# Recognition of a Deinococcus protein by a minibinder

The target was the virulence factor domain-containing protein from Deinococcus.

Target sequence: MSRNVLIRFVRPPPVKISVSKAVTRTRQWDGEKMAAFLQEGLEIWAADKYPEFEMRVATSRQAEIRFENWKPEKKDAEELRAEIGEQIGLVMEGIEPEDYLSE

Starting binder sequence: SLSKEERYRELRKEYERRLRESSGENEEIKKLLYAFLNEVSEDVDPKSELYRRLERLKIKFLQDVRQIIAKGKIPREVVLSKIDEFLDVLVQ

This is the structural model for those sequences.
Amino acid sequence: MSRNVLIRFVRPPPVKISVSKAVTRTRQWDGEKMAAFLQEGLEIWAADKYPEFEMRVATSRQAEIRFENWKPEKKDAEELRAEIGEQIGLVMEGIEPEDYLSE
Amino acid sequence: SLSKEERYRELRKEYERRLRESSGENEEIKKLLYAFLNEVSEDVDPKSELYRRLERLKIKFLQDVRQIIAKGKIPREVVLSKIDEFLDVLVQ
Repeated sequence: MSRNVLIRFVRPPPVKISVSKAVTRTRQWDGEKMAAFLQEGLEIWAADKYPEFEMRVATSRQAEIRFENWKPEKKDAEELRAEIGEQIGLVMEGIEPEDYLSE
Repeated sequence: SLSKEERYRELRKEYERRLRESSGENEEIKKLLYAFLNEVSEDVDPKSELYRRLERLKIKFLQDVRQIIAKGKIPREVVLSKIDEFLDVLVQ
């Protein structure tokens, strides 16, 4: 049975674009597309170190990292959350906004 | 024992061989690239700035590879180029 790591992230705020002096447009982030990219980045990072992990990423109103199918000890869970949190940040830095923002 | 540069050269030769012998399927080629990148960064202190720089480079390569896959098969030459770029950071 795989060890599931469930990751919830909060979409960034919509981006405002000035079309003209009087007209502003709001662009929403594609949460599903962002989640897929984040999941793939985390899977690549974890492939050698944590081959038993199954990463599952989705958007949510609150950020969360949850462990399923096993219960790491409290100290180990803290270290995992910190390590995964840093990796989430690195993967998110690699997002090119134009590829993930809607019209 | 082998110097750092000699170890990287040997690993580079091994992964060039694996790429040459692979099926050529995009998923296998991508897995070989990331296996190499993860293996050579294994000895880097995960708390160091070098480690963070290397992790950012891996993510940049992920984006590049996804764009290539959207248009066809990944050329082995492109993967070797990514490997060499990564090694340049490690050496300097």

All structures and effects on binding described here were computed, not measured.

## 1. Q63L and R66Y

With Q63L and R66Y, predicted binding was weaker than for the starting design, which remained the reference, the best design so far. On binder helix 3, Gln63 had hydrogen-bonded to the backbone of target Gly94, Arg66 had formed a salt bridge with target Glu40, and both had rested against target Phe37. The variant could not be placed reliably, so its contacts were unknown, but tyrosine could not have supplied the positive charge for that bridge.

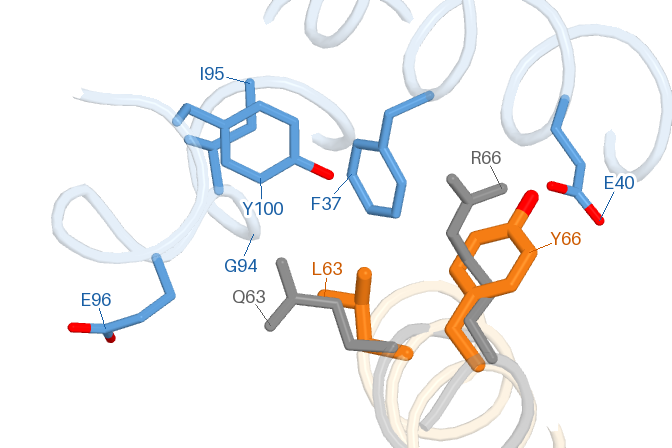
Q63L and R66Y overlaid on the reference pose near target Phe37, Glu40 and Gly94, with old side chains gray, new ones orange and target residues blue. In every panel, a dashed line is a polar contact in that particular model; the text follows the consensus of the predictions, so the two can differ.

## 2. R52E and L62F

R52E and L62F, both on helix 3, were expected to reduce affinity and were dropped. Binder Arg52 had paired with target Glu86, while binder Leu62 had nestled among target Phe37, Glu40 and Ile44. No dependable binding mode emerged, leaving charge repulsion and crowding by the ring as possible causes.

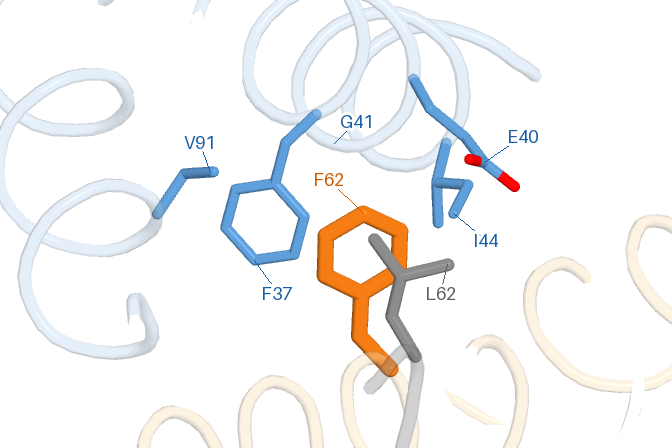
L62F beside target Phe37, Glu40 and Ile44.

## 3. K30R and I59F

The predicted effect of K30R with I59F was negative, and the reference stood. Lys30 on binder helix 2 had bridged to target Glu40, and Ile59 on binder helix 3 had contacted target Phe37 and Val91. Arginine preserved the charge, which made the bulky phenylalanine a suspect, but the pose was uncertain and neither edit was tested alone.

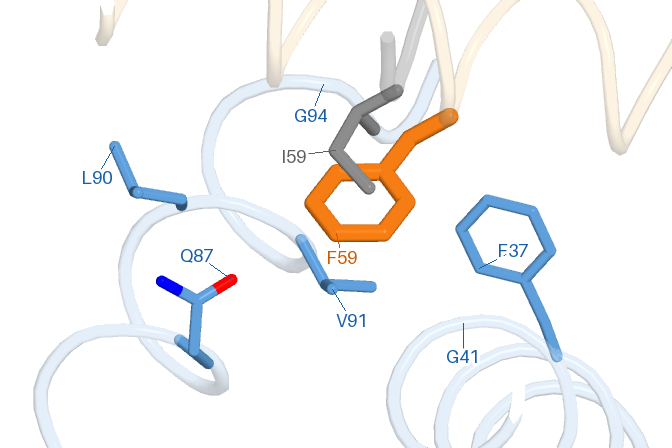
I59F among target Phe37, Leu90 and Val91.

## 4. Y34I and R52Q

Combining Y34I and R52Q weakened predicted binding, so neither was kept. The edits removed a helix 2 ring that had lain against target Ile44 and the helix 3 charge that had complemented target Glu86. Either loss might have mattered, and the modelled complex was too doubtful to distinguish them.

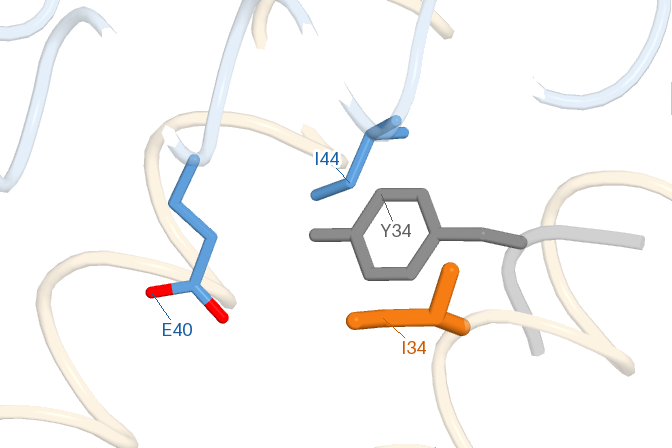
Y34I near target Glu40 and Ile44.

## 5. Y34I and Q63I

Y34I paired with Q63I was expected to reduce affinity and was set aside. In the reference, binder Tyr34 met target Ile44, and binder Gln63 met target Phe37 and Gly94. The new contacts could not be established. Isoleucine branches close to the backbone and may have fitted poorly at either helical site.

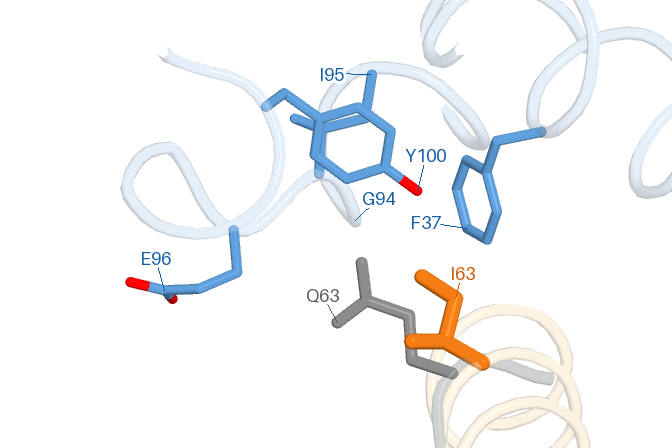
Q63I superimposed on the reference pose, with target Phe37, Gly94 and Tyr100.

## 6. K30R and L62Y

For K30R with L62Y, predicted binding was weaker, and the reference was unchanged. No trustworthy pose showed what became of the bridge from binder Lys30 to target Glu40, or of binder Leu62's seat by target Phe37 and Ile44. Both aromatic replacements at position 62 had now accompanied a decline, suggesting limited room, although the same decline had followed both uses of K30R.

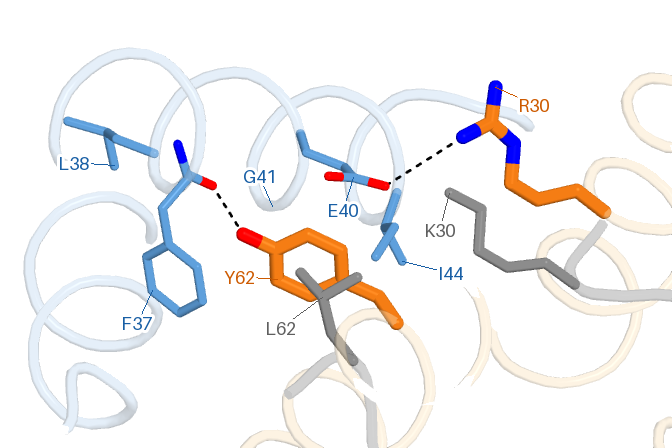
L62Y and K30R with target Phe37, Glu40 and Ile44.

## 7. N38Y and E55N

N38Y and E55N had a negative predicted effect and were discarded. Asn38 on binder helix 2 had hydrogen-bonded to the backbone of target Ile44, and Glu55 on binder helix 3 had leaned on target Leu90. Backbone hydrogen bonds demand a precise reach that tyrosine might have overshot, though the variant's placement was unresolved.

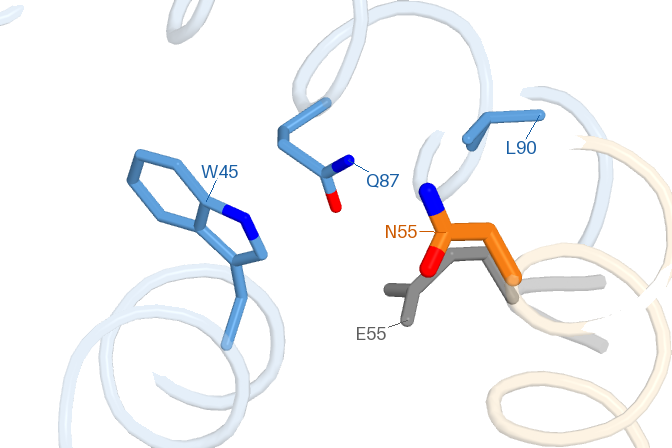
E55N laid onto the reference pose near target Trp45, Gln87 and Leu90.

## 8. R66W

R66W alone was expected to reduce affinity and was not retained. Binder Arg66 had both covered target Phe37 and paired with target Glu40. No reliable complex was obtained, but the result suggested that a large neutral ring could not replace a flexible cation at this aromatic and acidic site.

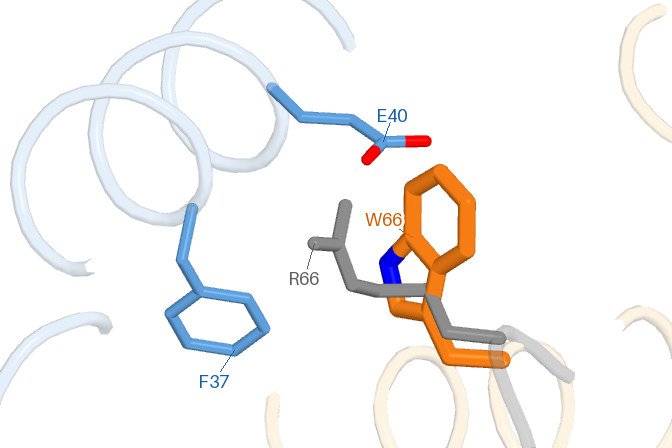
R66W overlaid on the reference pose beside target Phe37 and Glu40.

## 9. E55R

E55R gave weaker predicted binding, leaving the starting design as the reference. Binder Glu55 had touched target Leu90, and where the arginine would lie remained uncertain. That contact did not explain the result, but added positive charge was evidently no guarantee of improvement against this acidic surface.

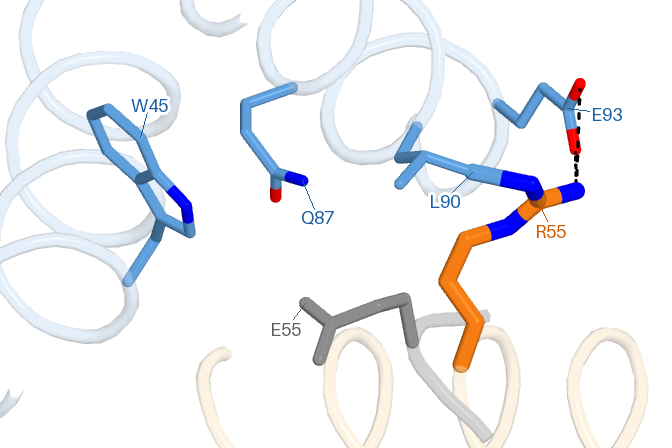
E55R near target Gln87, Leu90 and Glu93.

## 10. N38K and E39N

The predicted effect of N38K and E39N on helix 2 was negative, and both were dropped. Binder Asn38 had bonded to the backbone of target Ile44, whereas binder Glu39 had only grazed target Asp48. Loss of the hydrogen bond would fit variant 7 as well, but paired edits and an unsettled pose kept this tentative.

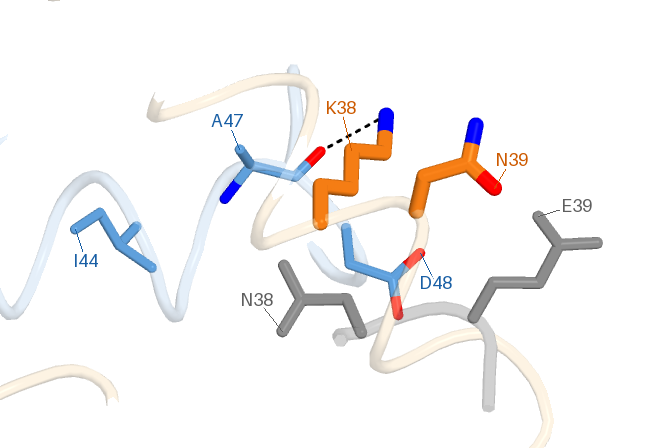
N38K and E39N with target Ile44, Ala47 and Asp48.

## 11. R56K

With R56K, predicted binding was far stronger, and the variant became the reference. On binder helix 3, Lys56 lay against target Leu90 and formed a salt bridge with target Glu93, just as arginine had. Its neighbour on the binder, Glu55, gained a hydrogen bond to target Gln87. The slimmer lysine may have let the helix settle better, although the contacts only partly explained so large a change.

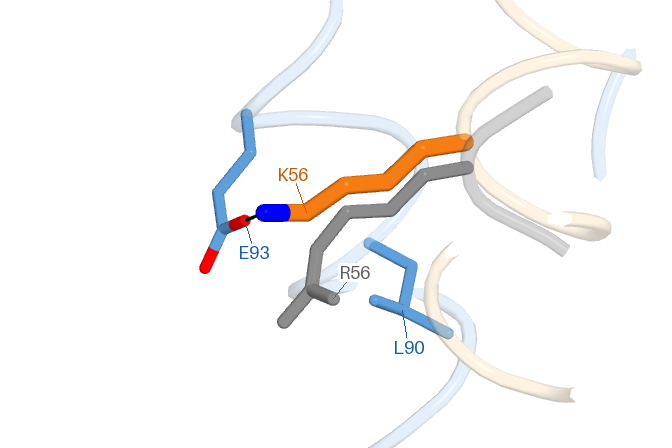
R56K beside target Leu90 and Glu93.

## 12. E55N and R66M

E55N and R66M were expected to reduce affinity greatly, so the R56K design remained the reference. Binder Asn55 lacked the hydrogen bond to target Gln87 and scarcely reached target Leu90. Binder Met66 lost the packing against target Phe37 and kept only a glancing contact with target Glu40 in place of the salt bridge. Shortening one side chain and neutralizing the other apparently loosened helix 3 at separate points, in unknown proportions.

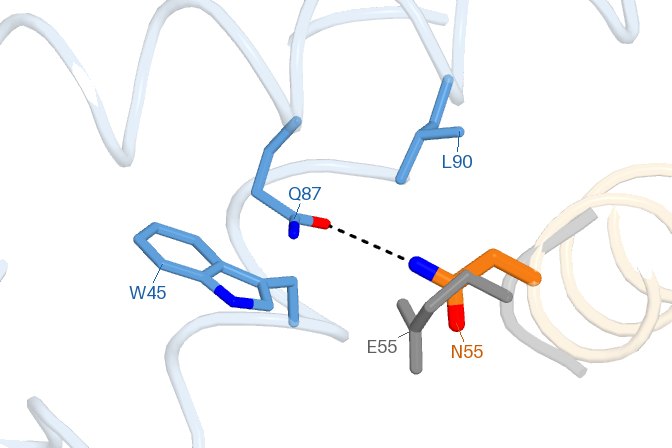
E55N with target Trp45, Gln87 and Leu90.

## 13. E42S and Q63G

The predicted effect of E42S with Q63G was positive, and both joined R56K in the reference. Binder position 42, in a loop, made no lasting target contact before or after. Binder Gly63 gave up the hydrogen bond to target Gly94 and most contact with target Phe37, while binder Glu55 ceased to rest on target Leu90. These losses did not explain the gain, but they showed that the glutamine's contacts were dispensable in this setting.

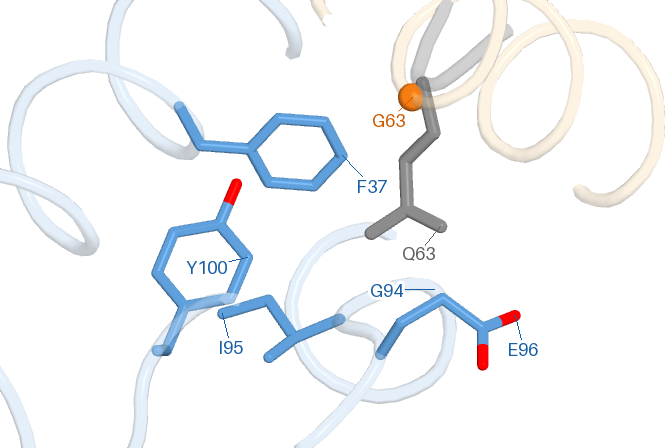
Q63G near target Phe37, Gly94 and Glu96.

## 14. Y34F and Q67R

Y34F and Q67R were expected to enhance affinity and were carried into the reference. Binder Phe34 still covered target Ile44, so that contact did not require the tyrosine hydroxyl. On binder helix 3, Arg67 replaced glutamine's hydrogen bond to target Asp99 with a salt bridge, a plausible contribution, though the edits were not separated. The gain came despite binder Glu27 now lying near the like charge of target Glu40.

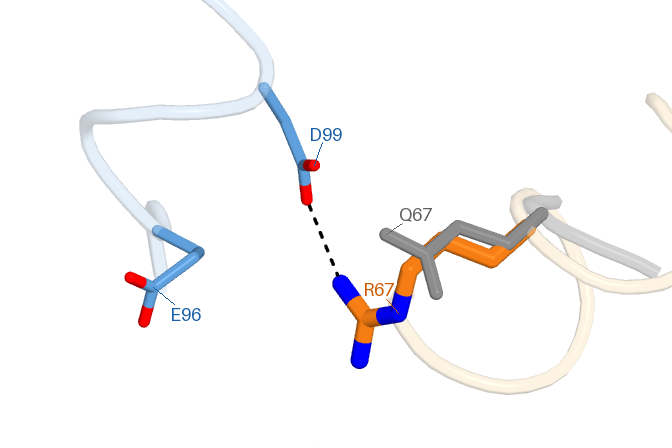
Q67R beside target Glu96 and Asp99.

## 15. K13R and D43G

K13R and D43G left predicted binding essentially unchanged and were not adopted. Binder positions 13, on helix 1, and 43, in a loop, had no persistent contact with the target in either form, consistent with the neutral result.

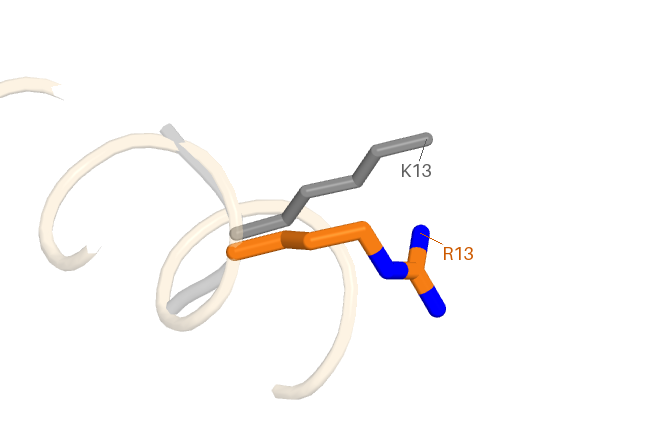
K13R, with no target residue near enough to be drawn.

## 16. L32V and A70K

For L32V with A70K, the predicted effect was about neutral, and the reference held. Position 32 on binder helix 2 engaged the target with neither side chain. On binder helix 3, Lys70 approached target Lys33, where alanine had made no steady contact, so its extra reach found only a like charge.

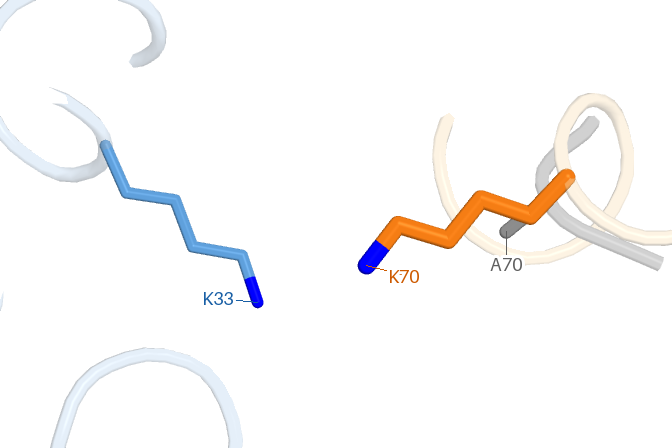
A70K near target Lys33.

## The resulting design and the target's preferences

The best design was variant 14, which carried Y34F, E42S, R56K, Q63G and Q67R. Its predicted binding was far stronger than that of the starting design, and its interface was modelled with confidence.

Final binder sequence: SLSKEERYRELRKEYERRLRESSGENEEIKKLLFAFLNEVSSDVDPKSELYRRLEKLKIKFLGDVRRIIAKGKIPREVVLSKIDEFLDVLVQ

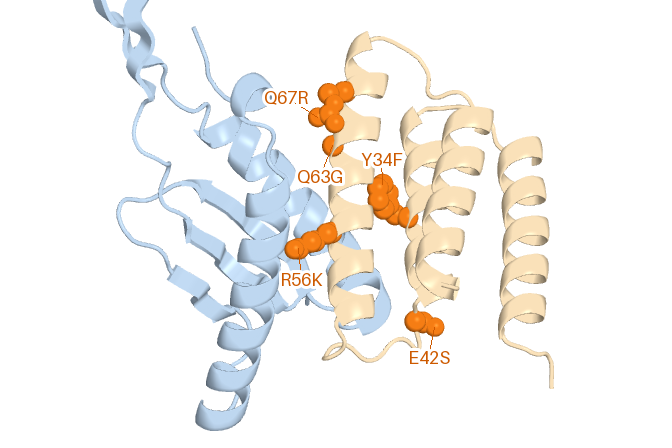
The final complex, with the target pale blue, the binder pale orange and side chains that differ from the start as orange spheres.

The predictions favored a hydrophobic centre built from binder helices 2 and 3. Aliphatic Ile59 and Leu62 of the binder together covered target Phe37, Ile44, Leu90 and Val91, and an aromatic ring at binder position 34 also met target Ile44. The clearest single preference was for lysine over arginine at binder position 56. In the final model that lysine still lay on target Leu90, though without its bridge to target Glu93.

Around this centre, the favored design matched acids with cations: binder Lys30 and Arg66 with target Glu40, binder Arg52 with target Glu86, and binder Arg67 with target Asp99. Binder Asn38, Tyr51 and Glu55 added hydrogen bonds to the target's Ile44 backbone, Trp45 and Gln87, respectively. Glycine sufficed at binder position 63.

On the binder, the predictions most directly disfavored tryptophan at 66 and arginine at 55. Paired edits suggested, less certainly, avoiding other neutral residues at 66, aromatic rings at 59 or 62, isoleucine at 34, asparagine at 55, and replacement of Asn38 or Arg52.